The target is an ArsR family transcriptional regulator from Halobacteria: MSNQLPLRPSIEHTPQSRSALVLGDEESTAVLESLAPETARKILSTLADRPATASDVADRVDTSVQNAHYHLSKLRDADLVTDAGTWYSSKGKEMTVYALTSNRLELRIGTGESATSTPTDRLRAPNSPSCNTTGD

The starting binder is an antibody Fv: VH: QVQLQESGPGLVKPSETLSLTCAVSGHSITSKYYWGWIRQPPGRGLEWIGSILPNIMRVTNPSLKSRATISVDTSKNQFSLKLNSVTAADTAVYYCARREKESPYFEYWGQGTLVTVSS VL: DIQLTQSPSFLSASVGDRVTIICRASQGISKVLAWYQQKPGKAPKLLIYAADKLQSGVPSRFSGSGSGTEFTLTISSLQPEDFATYYCQQSTIFSFTFGQGTKVEIK

The site is built mostly from strands, around target S10 to H13, T82 to S89 and T96 to L100, with their adjoining loops. Binder residues are marked HC (heavy chain) or LC (light chain), and unmarked residues are the target's. Numbering is sequential along each chain, not by an antibody scheme.

At the start, CDR-H2 makes backbone hydrogen bonds with S10, E12 and T14. CDR-H1 and CDR-H3 meet the target around D83 and A84, while the light chain reaches W87, Y88, G92 and V97. Each step changes the incumbent, the best design so far, and is judged against it. Nothing here is measured experimentally: structures and binding effects alike are computed predictions.

## Step 1: LC position 30

LC S30->F replaces a CDR-L1 serine that hydrogen bonds to the backbone of G92. The predicted effect is positive, and the variant becomes the incumbent. The phenylalanine lies against Y88, K91 and G92, and covering that surface probably repays the lost hydrogen bond.

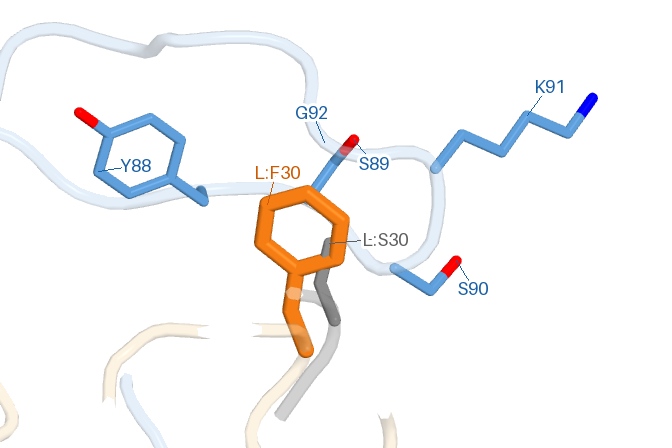
LC S30->F beside Y88 to G92, with the old side chain gray, the new one orange and target residues blue. In every panel, a dashed line is a polar contact in that particular model; only those that persist from model to model count as bonds in the text.

## Step 2: HC position 57

In CDR-H2, HC M57->H changes a methionine resting on I11. The predicted effect is strongly negative. No reliable pose emerges, so there are no contacts to read, but a rigid, polar ring may be a poor substitute for a flexible hydrophobic chain here.

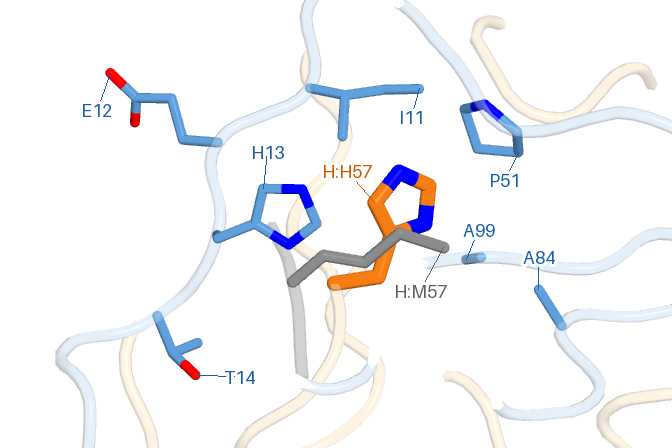
HC M57->H laid onto the incumbent's pose, near I11, T14 and P51.

## Step 3: HC position 34

HC Y34->I removes a CDR-H1 tyrosine that hydrogen bonds to the backbone of A84. This has a large negative predicted effect. Isoleucine only grazes A84, and LC F30 and LC F94 lose Y88 and V97 respectively. A short nonpolar side chain cannot make that bond, which may help seat both chains.

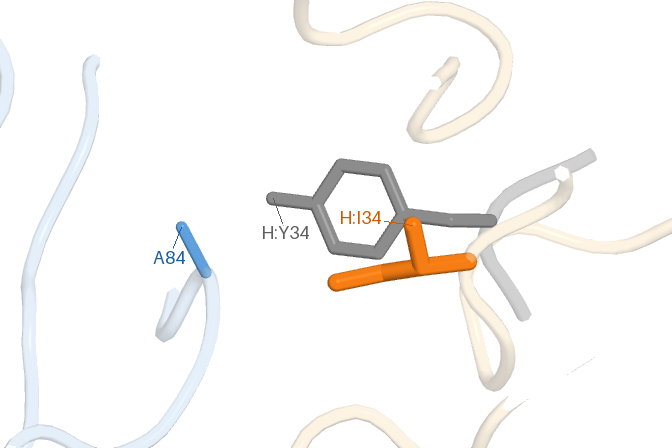
HC Y34->I next to A84.

## Step 4: HC position 56 and LC position 27

HC I56->L / LC Q27->N makes two conservative changes. The isoleucine contacts T82 and T101 while its backbone bonds to T14, and the glutamine just brushes P6. The prediction is sharply negative, and the complex cannot be placed with confidence. The more engaged HC position is the likelier cause, though the pair does not establish that.

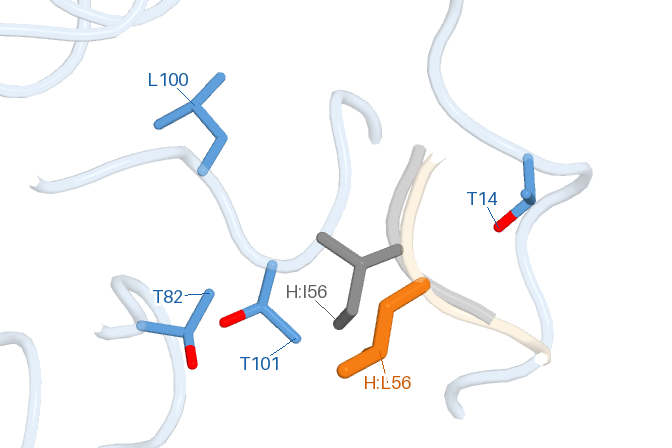
HC I56->L laid onto the incumbent's pose, among T14, T82, L100 and T101.

## Step 5: LC position 92

LC T92->V swaps a hydroxyl for a methyl on a CDR-L3 residue touching P6. The predicted effect comes out negative. Valine contacts Y88 instead, and HC E102 now sits close to the like-charged D83. That repulsion may contribute, as may the missing hydroxyl.

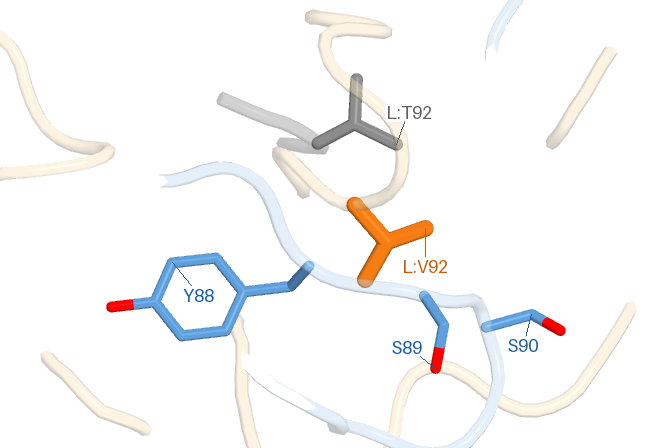
LC T92->V near Y88, S89 and S90, with the old binder laid onto the new pose.

## Step 6: HC position 55 and LC position 93

HC N55->D / LC I93->L alters an asparagine whose backbone bonds to T14 and an isoleucine lying against G85, T86 and V97. Together they have a strongly negative predicted effect and yield no dependable model of the complex. The added charge, the altered branching or both could be responsible.

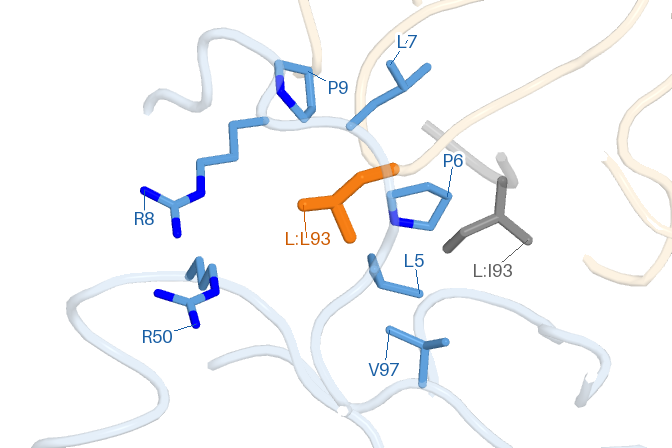
LC I93->L laid onto the incumbent's pose, with L5 to P9, R50 and V97.

## Step 7: LC position 94

LC F94->H exchanges the CDR-L3 ring that contacts P51, A84 and V97. The predicted effect is negative by a wide margin. Histidine hardly reaches V97, the binder shifts, and HC K101 loses its packing against D83 and A84. This nonpolar patch seems to need the larger, more hydrophobic ring.

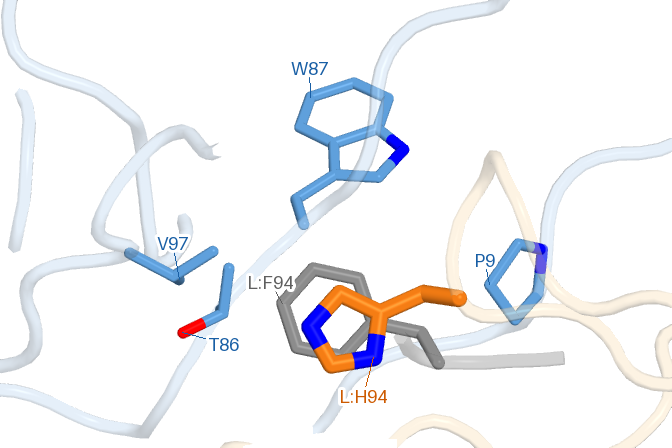
LC F94->H near P9, T86, W87 and V97, with the old binder laid onto the new pose.

## Step 8: HC positions 31 and 102

HC S31->R / HC E102->L changes a CDR-H1 serine with no persistent contact and a CDR-H3 glutamate that skims T86. Here the predicted effect is positive, and both changes enter the incumbent.

The arginine forms a salt bridge with D79 and touches T101. The leucine covers D83 and G85, and its backbone hydrogen bonds to T86. Adding a positive charge and removing a negative one plausibly suits this acidic stretch, but the credit cannot be divided.

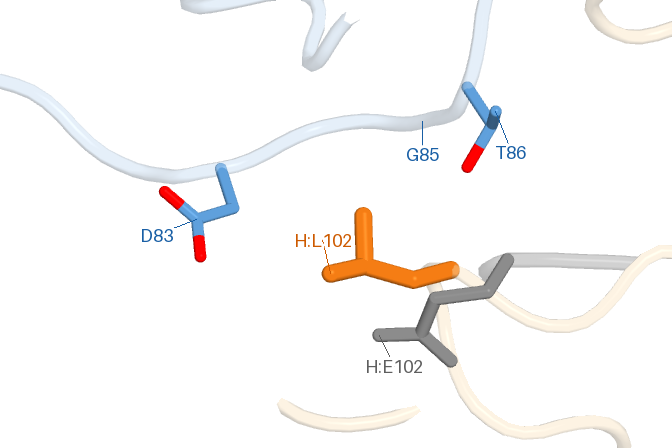
HC E102->L with D83, G85 and T86.

## Step 9: HC position 101

HC K101->A truncates a CDR-H3 lysine that leans on D83 and hydrogen bonds to T82 and the D83 backbone. The change is positive in the prediction and is carried forward. Alanine makes only glancing contact with D83 to G85, while HC R31 picks up a hydrogen bond to T82. With that arginine present, the lysine may have been redundant or in its way.

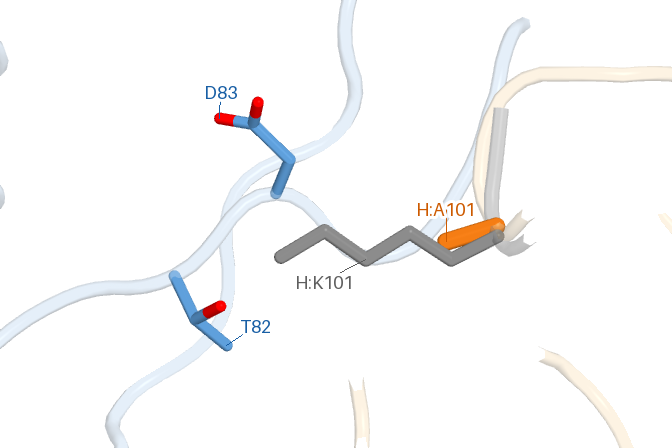
HC K101->A beside T82 and D83.

## Step 10: HC position 56

HC I56->V takes one carbon from the side chain on T82 and T101, where the backbone pairs with T14. A negative effect is predicted. Valine keeps the pairing and the T82 contact, and adds a hydrogen bond to T14, but no longer reaches T101. That packing apparently matters more than the added bond.

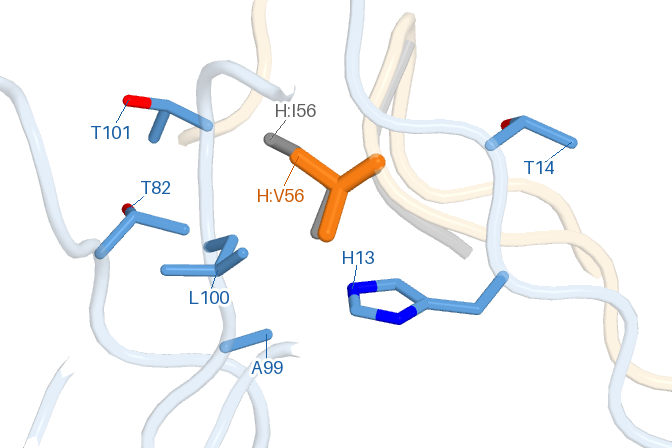
HC I56->V among T14, T82 and T101.

## Step 11: LC position 32

LC V32->L enlarges a CDR-L1 residue that sits against Y88. Its predicted effect is negative. Leucine still meets Y88, but the pose moves: LC F30 loses S90 and K91, and HC R31 loses its bond to T82. The extra bulk probably displaces the binder.

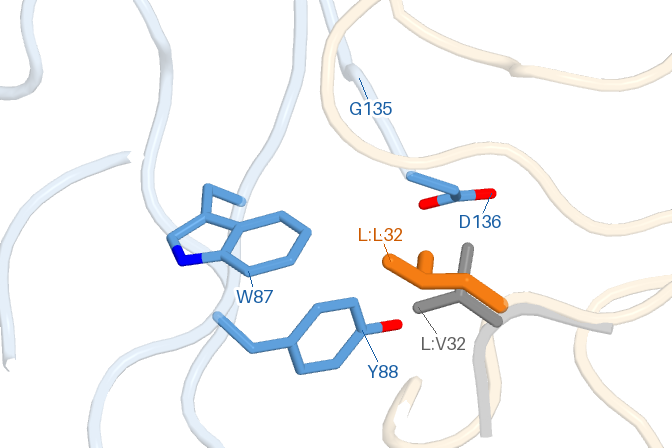
LC V32->L near W87 and Y88, with the old binder laid onto the new pose.

## Step 12: HC positions 56 and 58

HC I56->V / HC R58->A shortens the isoleucine on T82 and T101 and removes an arginine that holds E12 by both backbone pairing and a salt bridge. The predicted effect is strongly negative. Both backbone pairings survive, but the salt bridge and the T101 contact go. Since the valine alone costs less, the further loss points to the arginine, most likely its charge pair.

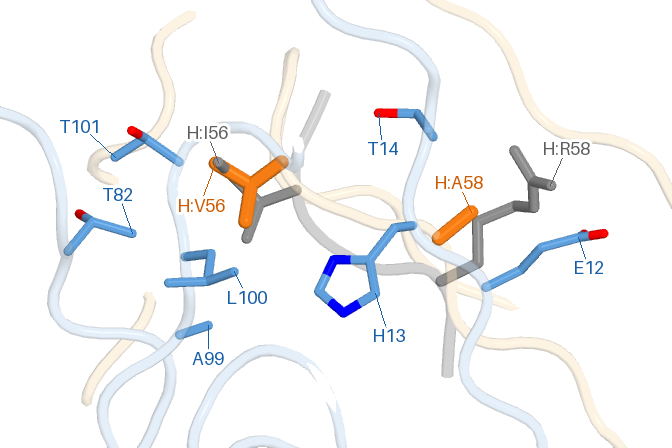
HC I56->V / HC R58->A with E12, T14, T82 and T101.

## Step 13: HC position 32

HC K32->R keeps the charge at a CDR-H1 position with no lasting target contact. The predicted effect is essentially neutral, so the incumbent stays. Arginine finds no stable partner either, which presumably explains the indifference.

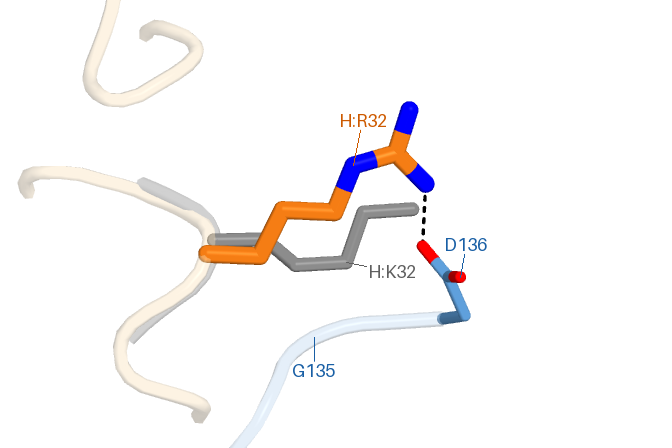
HC K32->R with the target's G135 and D136.

## Step 14: LC position 93

LC I93->G deletes a CDR-L3 side chain that now rests on W87. The prediction is about unchanged, and the isoleucine is kept. Glycine has only a faint touch on P9 and W87, suggesting that this packing adds little overall.

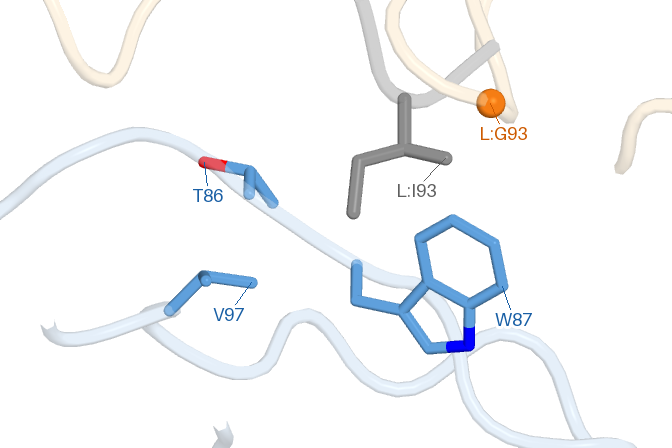
LC I93->G near T86, W87 and V97.

## Step 15: LC position 30

LC F30->G removes the ring that spans Y88, S90, K91 and G92. The effect is predicted to be negative. Glycine scarcely meets S90 to G92, and new contacts from HC P104 to Y88 and LC I93 to P6 evidently do not compensate. Serine and glycine both trail phenylalanine, so this turn appears to reward a broad side chain.

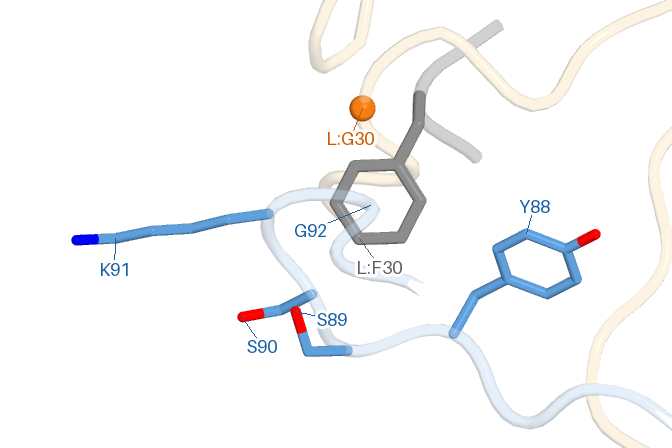
LC F30->G beside Y88 to G92.

## Step 16: HC position 59

HC V59->Y puts a large ring in CDR-H2 where valine lightly touches S10 and I11. The predicted effect is negative, although tyrosine now packs against I11. The contacts do not explain this result.

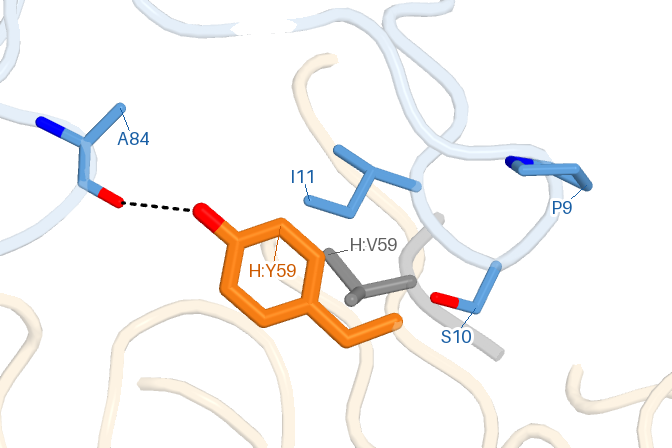
HC V59->Y with P9, S10, I11 and A84.

## Step 17: HC position 34 and LC position 32

HC Y34->R / LC V32->I replaces the tyrosine that touches and hydrogen bonds to A84, along with the valine on Y88. The pair has a large negative predicted effect and leaves the pose uncertain. Both positions are sensitive to other single changes, so either could contribute.

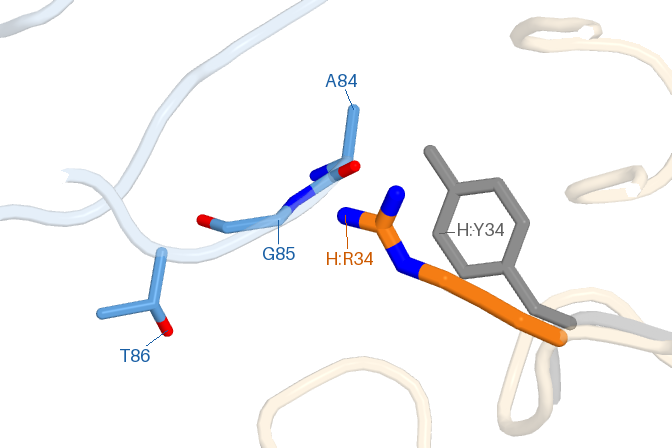
HC Y34->R laid onto the incumbent's pose, beside A84, G85 and T86.

## The resulting design

The best design is the incumbent from step 9, carrying HC S31->R / HC K101->A / HC E102->L / LC S30->F: VH: QVQLQESGPGLVKPSETLSLTCAVSGHSITRKYYWGWIRQPPGRGLEWIGSILPNIMRVTNPSLKSRATISVDTSKNQFSLKLNSVTAADTAVYYCARREALSPYFEYWGQGTLVTVSS VL: DIQLTQSPSFLSASVGDRVTIICRASQGIFKVLAWYQQKPGKAPKLLIYAADKLQSGVPSRFSGSGSGTEFTLTISSLQPEDFATYYCQQSTIFSFTFGQGTKVEIK

Relative to the start, the combined predicted effect is strongly positive, and the interface is modelled with confidence.

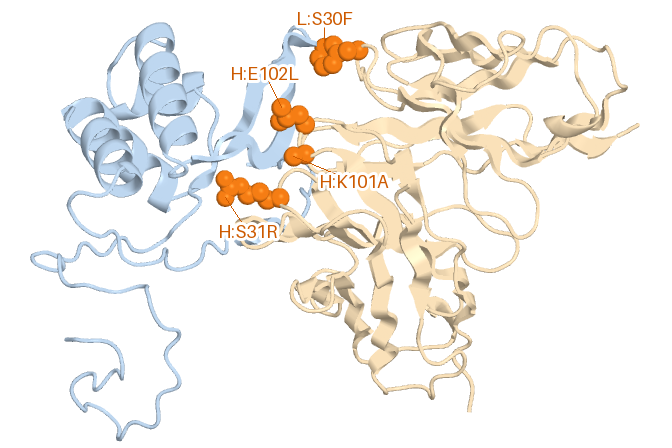
The final complex, with the target pale blue, the binder pale orange and the side chains that differ from the start as orange spheres.

## What this target wants

The predictions favor a CDR-H2 whose backbone pairs with S10, E12 and T14, supported by specific side chains: arginine at HC 58 for E12, methionine at HC 57 for I11 and P51, and isoleucine at HC 56 to span T82 and T101.

Around A84 and V97, they favor aromatic residues, with HC Y34 bonding to the target's backbone and LC F94 covering nonpolar surface. Near the acidic D79 and D83, they prefer HC R31 and HC L102, tested only together, and in that setting a small residue at HC 101. At Y88 and the following turn, the preferred combination is a broad ring at LC 30 and a compact valine at LC 32.

The models argue against histidine at HC 57 or LC 94, shortening HC 34, HC 56 or HC 58, adding bulk at LC 32 or HC 59, and valine in place of LC T92. HC 32 tolerates arginine and LC 93 tolerates glycine, with no predicted gain from either.